Researcher: The target is a DUF3343 domain-containing protein from Oscillospiraceae.

Target sequence: MNTTAVSMPSVTLAIKAKRMFNEQGFTCTVKRAANVSENGCTHMIVVNGAPEIVIAFLDKYNIAYGKLLGGAMPQ

Starting antibody Fv, numbered sequentially along each chain: VH: QVQLVQSGAEVKKPGASVKVSCKASGYTFTQYTMHWVRQAPGQGLEWMGETFPKSGRATYNEKFKGKATMTRDTSTSTAYMELSSLRSEDTAVYYCTIMKFEQLYLAYWGQGTLVTVSS VL: DIVMTQTPLSLSVTPGQPASISCRSSQSLLVSNGLILLEWYLQKPGQSPKLLIYKASNRASGVPDRFSGSGSGTGFTLKISRVEAEDVGVYYCFQSRQLPETFGGGTKLEIK

Predicted structure:
Amino acid sequence: MNTTAVSMPSVTLAIKAKRMFNEQGFTCTVKRAANVSENGCTHMIVVNGAPEIVIAFLDKYNIAYGKLLGGAMPQ
Amino acid sequence: QVQLVQSGAEVKKPGASVKVSCKASGYTFTQYTMHWVRQAPGQGLEWMGETFPKSGRATYNEKFKGKATMTRDTSTSTAYMELSSLRSEDTAVYYCTIMKFEQLYLAYWGQGTLVTVSS
Amino acid sequence: DIVMTQTPLSLSVTPGQPASISCRSSQSLLVSNGLILLEWYLQKPGQSPKLLIYKASNRASGVPDRFSGSGSGTGFTLKISRVEAEDVGVYYCFQSRQLPETFGGGTKLEIK
């Protein structure tokens, strides 16, 4: 039961990612990032998947993202 | 068990259309992407595109845009691929296959549908 | 598009001998954290393709341990330690890293 958070450059990209993940059977939610990263990311997604799988889908469907916020998420 | 059962072989004339069906069972139809792969006689495999059954959205290999239209009917758990303006070079076996989520590989394949285009 | 190039185009092997098939991608298939999105499929005569190897080196369920996969970001190898008659068919590498997803051209394995 892995949960992955990824920072997103915009709410538009976060929503695009949410739709893409939900279409494929993941649970993905969008949250506002309280501490915006140095990349200017204002939002994040939280996905029920292993970090490498989540990044693979973002890359495959060409959805720009900021960075992994870590795999150390509460479960 | 997961099964993908495709419609039977078709013989068509140039200029016609054909619609291949792929009936799915043994899993939740809306939770895996449906992919289509073609194989011309004596040749290799080509990825044609995919459908997200939950939304009905499709993503096409550019080579097949305008040639192929991929749809589905969630009430019958059936995916469809329509080929328009058939030419002899469209003669091939067409496979449906699903991508197992979380692992990113083509886990289950239909038996294939031979479409023959001849005058 | 990521081009997948397989060599050889065909090979003929005496039963019990090893076989090796190479696949090269035009771009890296490595995702962050070490995930490699390279698969090998076998299509036996008259059959649909069947998964052999995923993530470059993991055998699919039911695949004999004489099959092994290895590879770096753009170069990959499928090895069969001892070829058996049932291994006859066409082997395809495949990448799912980037759309469009692409297959290699295939390598036909025959028994000598």

Every structure and binding outcome here is a prediction from modelled complexes, not a measurement.

The first step pairs heavy Phe101→Leu with light Leu99→Thr. The phenylalanine rests against target Phe26, the leucine against target Lys60 and Tyr61. What happens?

Modeller: Predicted binding is far weaker, and the starting design remains the baseline. The antibody has no reliable placement on the target. Both changes shrink a hydrophobic contact residue, but their effects can't be separated.

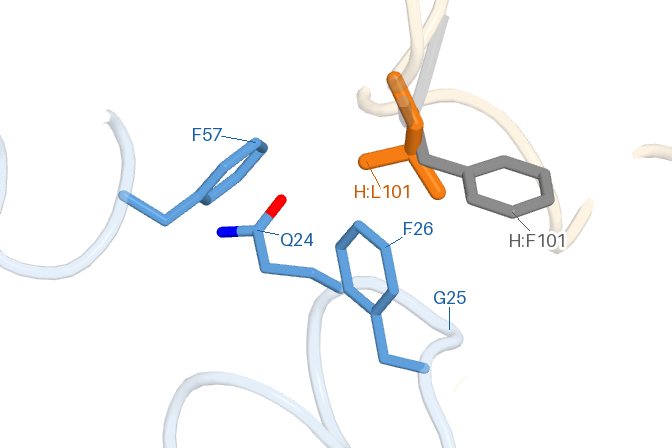
Heavy Phe101→Leu near target Gln24, Phe26 and Phe57, with the old side chain gray, the new one orange and the target blue. Here and below, any dashes link polar atoms that lie close in one sampled model; only those that persist from model to model count as bonds in the text.

Researcher: What about light Leu99→Phe alone, at that same contact with target Lys60 and Tyr61?

Modeller: It is predicted to bind much more weakly and is dropped. Again no dependable pose emerges. The site may need leucine's particular shape, which neither a rigid ring nor a short threonine supplies.

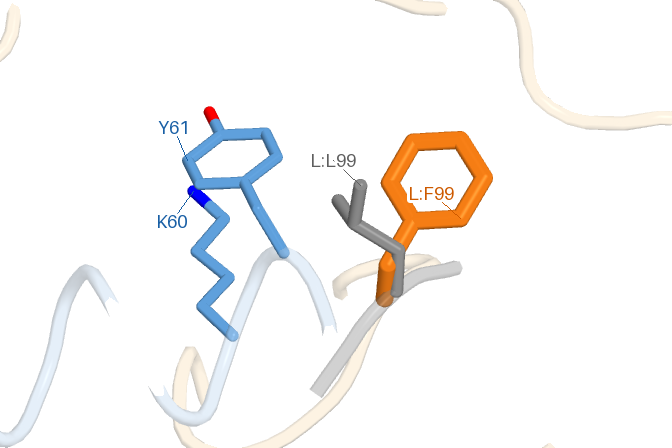
Light Leu99→Phe with target Lys60 and Tyr61.

Researcher: Heavy Thr33 only grazes target Gln24. How does Thr33→Val fare?

Modeller: Predicted affinity increases, making this the baseline. Valine packs against target Gln24, while heavy Phe52 gives up its contact there. Replacing a hydroxyl with a methyl group keeps the size and probably suits the glutamine's nonpolar stem.

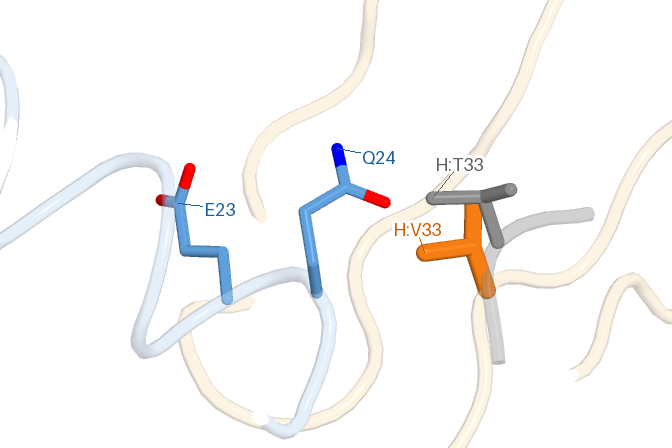
Heavy Thr33→Val with target Glu23 and Gln24.

Researcher: Light Ser32 brushes target Glu52 and Ile55. What does Ser32→Leu do?

Modeller: The design is predicted to bind more tightly, so the leucine joins the baseline. It packs against both residues, and light Arg97 gains packing on target Asp59. The larger, nonpolar side chain likely covers helix surface that serine leaves exposed.

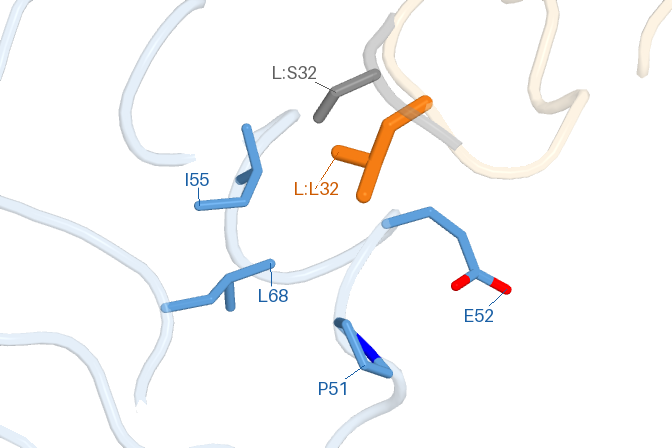
Light Ser32→Leu with target Pro51, Glu52, Ile55 and Leu68.

Researcher: Next door, light Val31 sits on target Ile55 and Ala56. And Val31→Lys?

Modeller: Predicted affinity is far lower, and valine stays. Lysine forms a salt bridge with target Asp59 but leaves the hydrophobic patch. Light Leu32 also loses its packing, and light Asn33 its hydrogen bond to target Glu52. An exposed charge pair apparently can't repay the lost nonpolar contact.

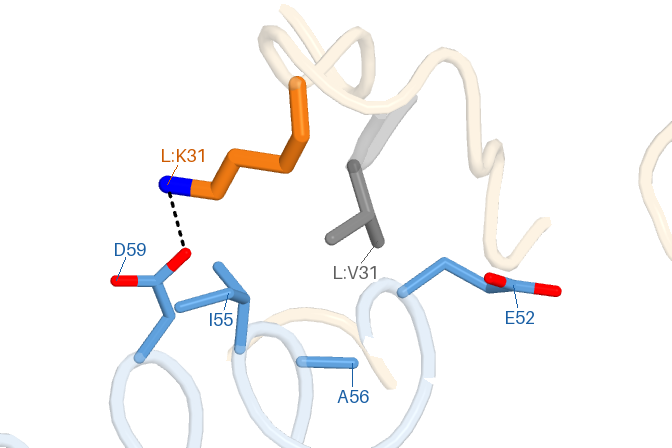
Light Val31→Lys with target Glu52, Ile55, Ala56 and Asp59.

Researcher: Heavy Gln31 skims target Gln24 and Gly25. Does Gln31→Lys matter?

Modeller: Predicted binding is about the same, so the baseline stands. Lysine only skims target Gln24, and is probably too peripheral for its charge to count.

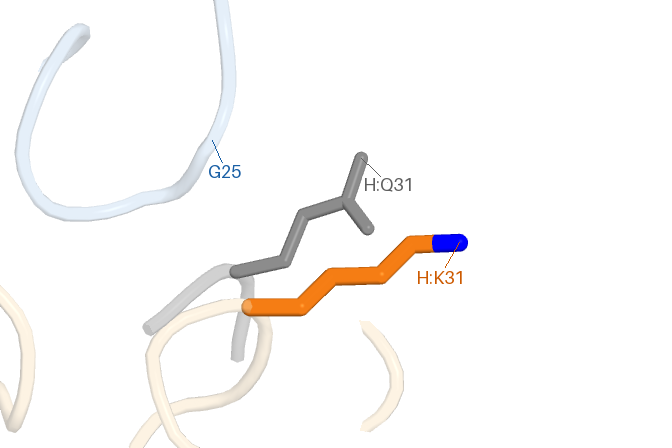
Heavy Gln31→Lys with target Gly25.

Researcher: The next step combines heavy Thr30→Gly and light Leu35→Arg. The threonine hardly reaches target Glu23, while the leucine lies against target Glu52 and Ile53.

Modeller: That pair is predicted to bind far worse and is discarded. Glycine makes no stable contact. Arginine keeps leucine's partners but forms no salt bridge. Nearby, light Asn33 loses hold of target Glu52, while light Val31 picks up that residue and light Leu32 reaches target Pro51. Arginine may crowd the light loop, or glycine may loosen the heavy one; neither is isolated.

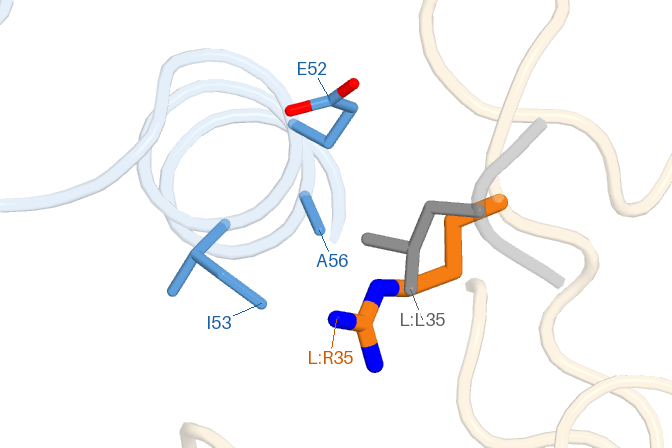
Light Leu35→Arg with target Glu52, Ile53 and Ala56.

Researcher: Light Asn33 hydrogen-bonds to target Glu52 and packs against it. What comes of Asn33→Arg?

Modeller: Predicted affinity barely moves, and asparagine is kept. Arginine lies along target Pro51 and Glu52, with no hydrogen bond or salt bridge. The added packing may offset the lost bond.

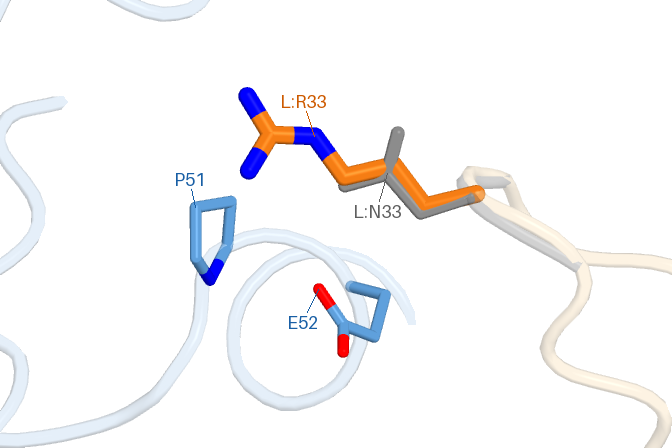
Light Asn33→Arg with target Pro51 and Glu52.

Researcher: And light Gln98→Asn, where the glutamine just brushes target Lys60?

Modeller: There is no real difference in predicted binding, so the baseline holds. The shorter amide makes the same glancing contact, suggesting that neither contributes much.

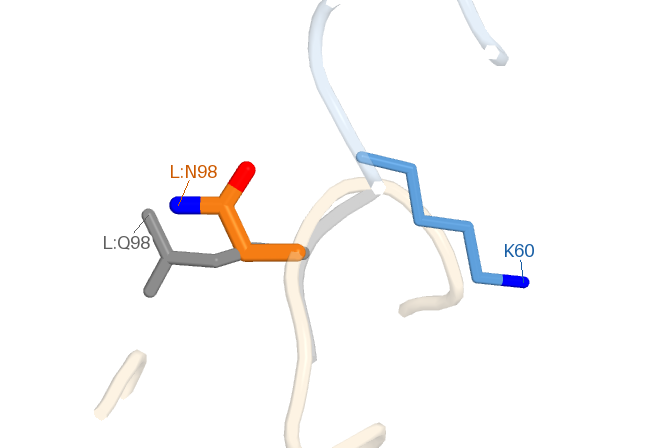
Light Gln98→Asn with target Lys60.

Researcher: Now heavy Phe52→Tyr comes with light Leu35→Ala. The phenylalanine contacts target Glu23 and Tyr61, and the leucine target Glu52 and Ile53.

Modeller: Predicted affinity is roughly unchanged, and neither is carried forward. Tyrosine keeps only target Glu23, and alanine only target Glu52. Heavy Glu50 loses its packing on target Tyr61, and light Asn33 its hydrogen bond. In return, heavy Lys54 bonds to the backbone of target Asn22, light Lys55 forms a salt bridge with target Glu52, and the light Ser96 backbone bonds to target Lys60. Gains and losses plausibly cancel.

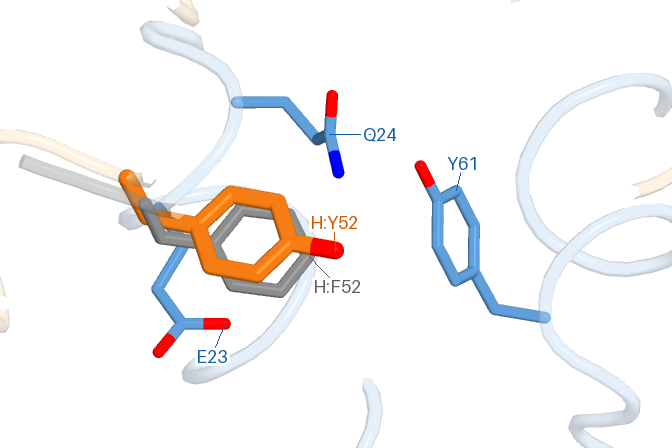
Heavy Phe52→Tyr with target Glu23, Gln24 and Tyr61.

Researcher: Back at light Asn33, with its hydrogen bond to target Glu52, what does Asn33→Tyr give?

Modeller: It is predicted to bind about as well as the baseline, which stays. Like arginine, tyrosine trades the bond for packing across target Pro51 and Glu52, so that bond seems replaceable.

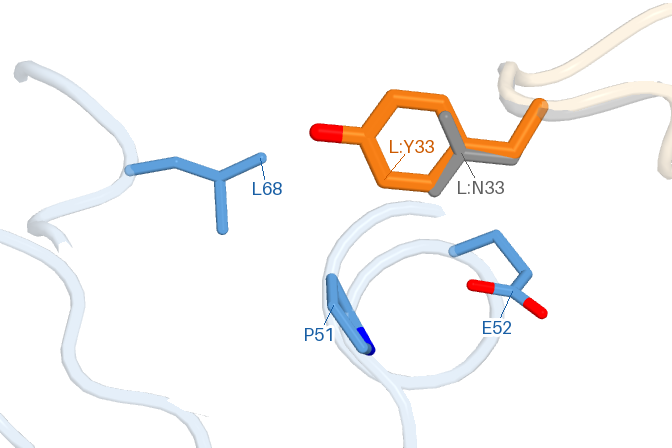
Light Asn33→Tyr with target Pro51, Glu52 and Leu68.

Researcher: This step joins heavy Phe101→Gln with light Ser96→Pro. In the current baseline, the phenylalanine leans on target Phe57, and the serine scarcely touches target Lys60.

Modeller: Predicted binding is stronger, and both enter the baseline. Glutamine hydrogen-bonds to the backbone of target Gln24 and packs against target Gln24, Phe26 and Phe57. The proline's backbone accepts a hydrogen bond from target Lys60, and heavy Lys54 bonds to the backbone of target Asn22. Glutamine offers a polar tip that phenylalanine and leucine lack, and proline may steady its loop, but the credit can't be divided.

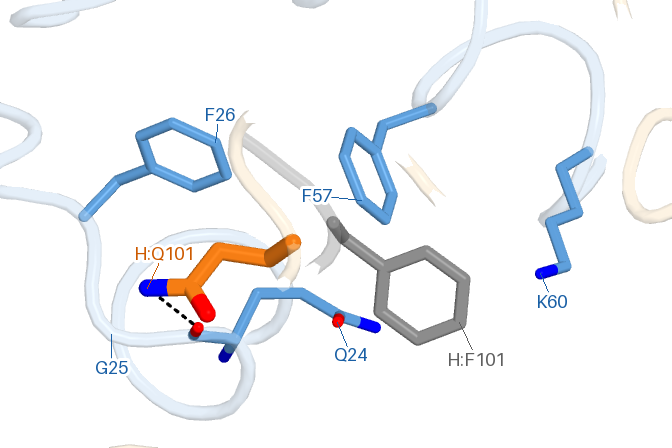
Heavy Phe101→Gln with target Gln24, Phe26, Phe57 and Lys60.

Researcher: Heavy Glu102 lightly touches target Phe26 and Ile53. What about Glu102→Asn?

Modeller: Predicted affinity stays level, and glutamate remains. Asparagine only grazes target Ile53, so the charge here appears to matter little.

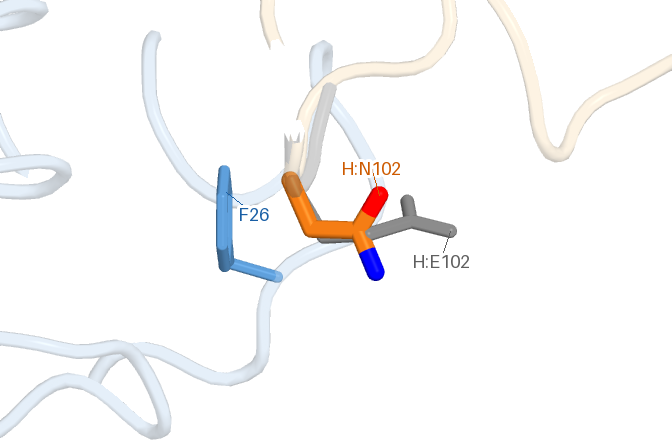
Heavy Glu102→Asn with target Phe26.

Researcher: Heavy Glu50 both hydrogen-bonds to target Tyr61 and packs on it. How does Glu50→Tyr do?

Modeller: Predicted affinity decreases sharply, so glutamate is retained. Tyrosine still makes a hydrogen bond to target Tyr61, but the packing goes, as does the bond from heavy Lys54 to target Asn22. Those losses hardly explain so large a drop. Perhaps the ring is too bulky, or the charged carboxylate is a better partner for the target's hydroxyl.

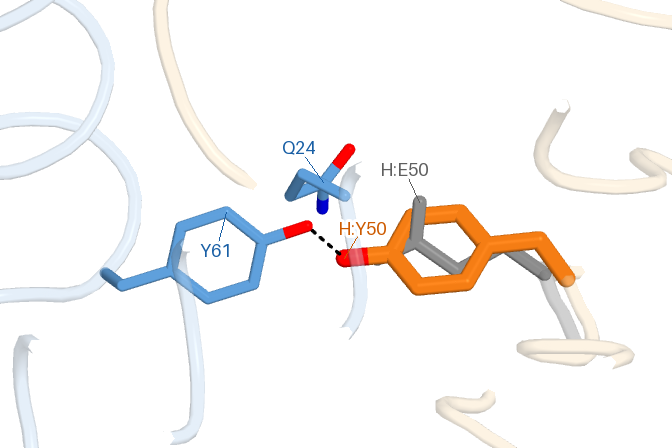
Heavy Glu50→Tyr with target Gln24 and Tyr61.

Researcher: Heavy Arg57 forms a salt bridge with target Glu23. What follows from Arg57→Gly?

Modeller: Predicted binding is much the same, and the baseline keeps arginine. Glycine has no lasting contact with the target, which suggests the bridge adds little, perhaps because water competes for both charges.

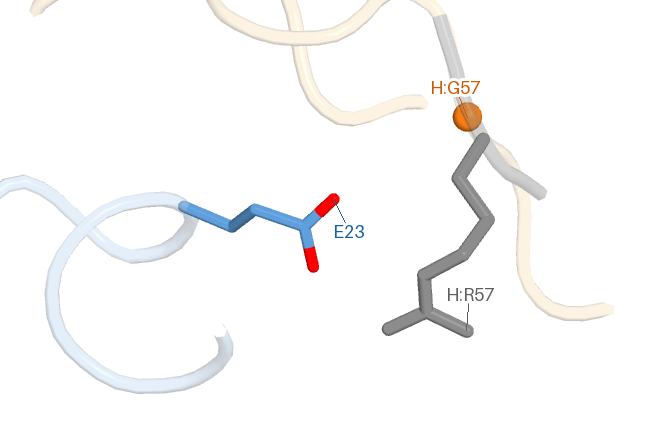
Heavy Arg57→Gly with target Glu23.

Researcher: Light Leu32 packs against target Glu52 and Ile55. And Leu32→Tyr?

Modeller: The two are predicted to bind similarly, so leucine stays. Tyrosine keeps both contacts and extends to target Pro51 and Leu68, but light Asn33 loses its bond and packing with target Glu52. Either large side chain seems to cover this patch adequately.

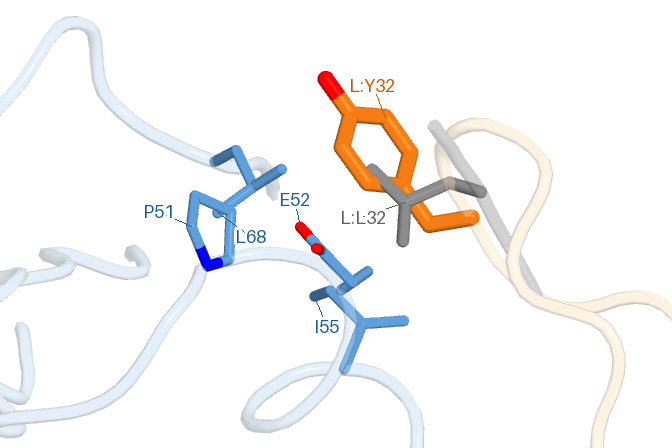
Light Leu32→Tyr with target Pro51, Glu52, Ile55 and Leu68.

Researcher: Heavy Lys54 hydrogen-bonds to the backbone of target Asn22. What does Lys54→Asn do?

Modeller: Predicted affinity is essentially unchanged, as is the baseline. Asparagine bonds to the backbones of target Asn22 and Glu23 and packs on the latter. A hydrogen-bond donor seems to serve here with or without a charge.

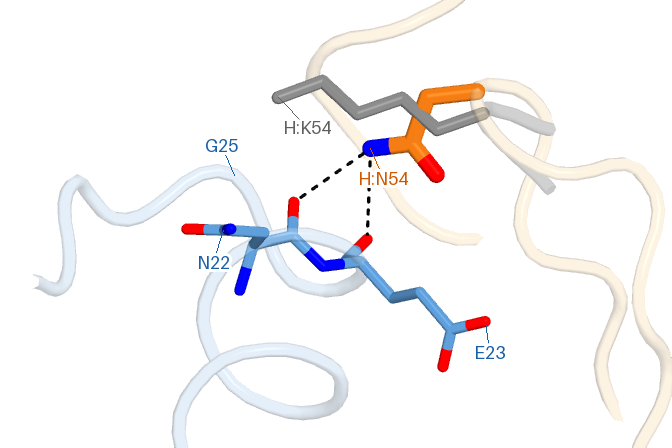
Heavy Lys54→Asn with target Asn22, Glu23 and Gly25.

Researcher: Which design comes out best overall?

Modeller: The one carrying heavy Thr33→Val and Phe101→Gln with light Ser32→Leu and Ser96→Pro. It is predicted to bind far better than the starting design, with a confidently modelled interface.

Final sequence: VH: QVQLVQSGAEVKKPGASVKVSCKASGYTFTQYVMHWVRQAPGQGLEWMGETFPKSGRATYNEKFKGKATMTRDTSTSTAYMELSSLRSEDTAVYYCTIMKQEQLYLAYWGQGTLVTVSS VL: DIVMTQTPLSLSVTPGQPASISCRSSQSLLVLNGLILLEWYLQKPGQSPKLLIYKASNRASGVPDRFSGSGSGTGFTLKISRVEAEDVGVYYCFQPRQLPETFGGGTKLEIK

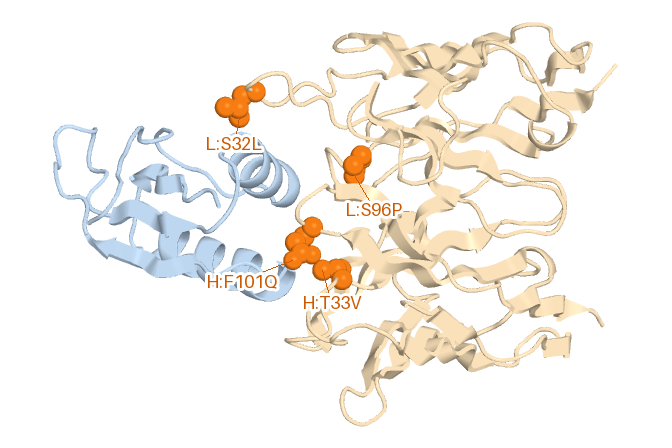
The final complex, with the target pale blue, the antibody pale orange and the side chains that differ from the start as orange spheres.

Researcher: So what does this target want from a binder?

Modeller: The predictions favor nonpolar cover on the target helix around Glu52, Ile55 and Ala56, with valine at light 31 and leucine or tyrosine at light 32. Further along, they favor leucine at light 99 against target Lys60 and Tyr61, and glutamate at heavy 50 bonding to that tyrosine. Light Arg97 and Glu101 form salt bridges with target Asp59 and Lys60, though no step tests them.

Around target Gln24, the predictions favor valine at heavy 33. They also favor glutamine at heavy 101, reaching that residue's backbone and the target's Phe26 and Phe57, together with proline at light 96.

Heavy 31, 54, 57 and 102 and light 33 and 98 tolerate the replacements tried. The changes to avoid are aromatic rings at light 99 or heavy 50, lysine at light 31, and the pairs containing light Thr99 or light Arg35. Across these models, a snug fit counts for more than an extra charge near an acidic target residue.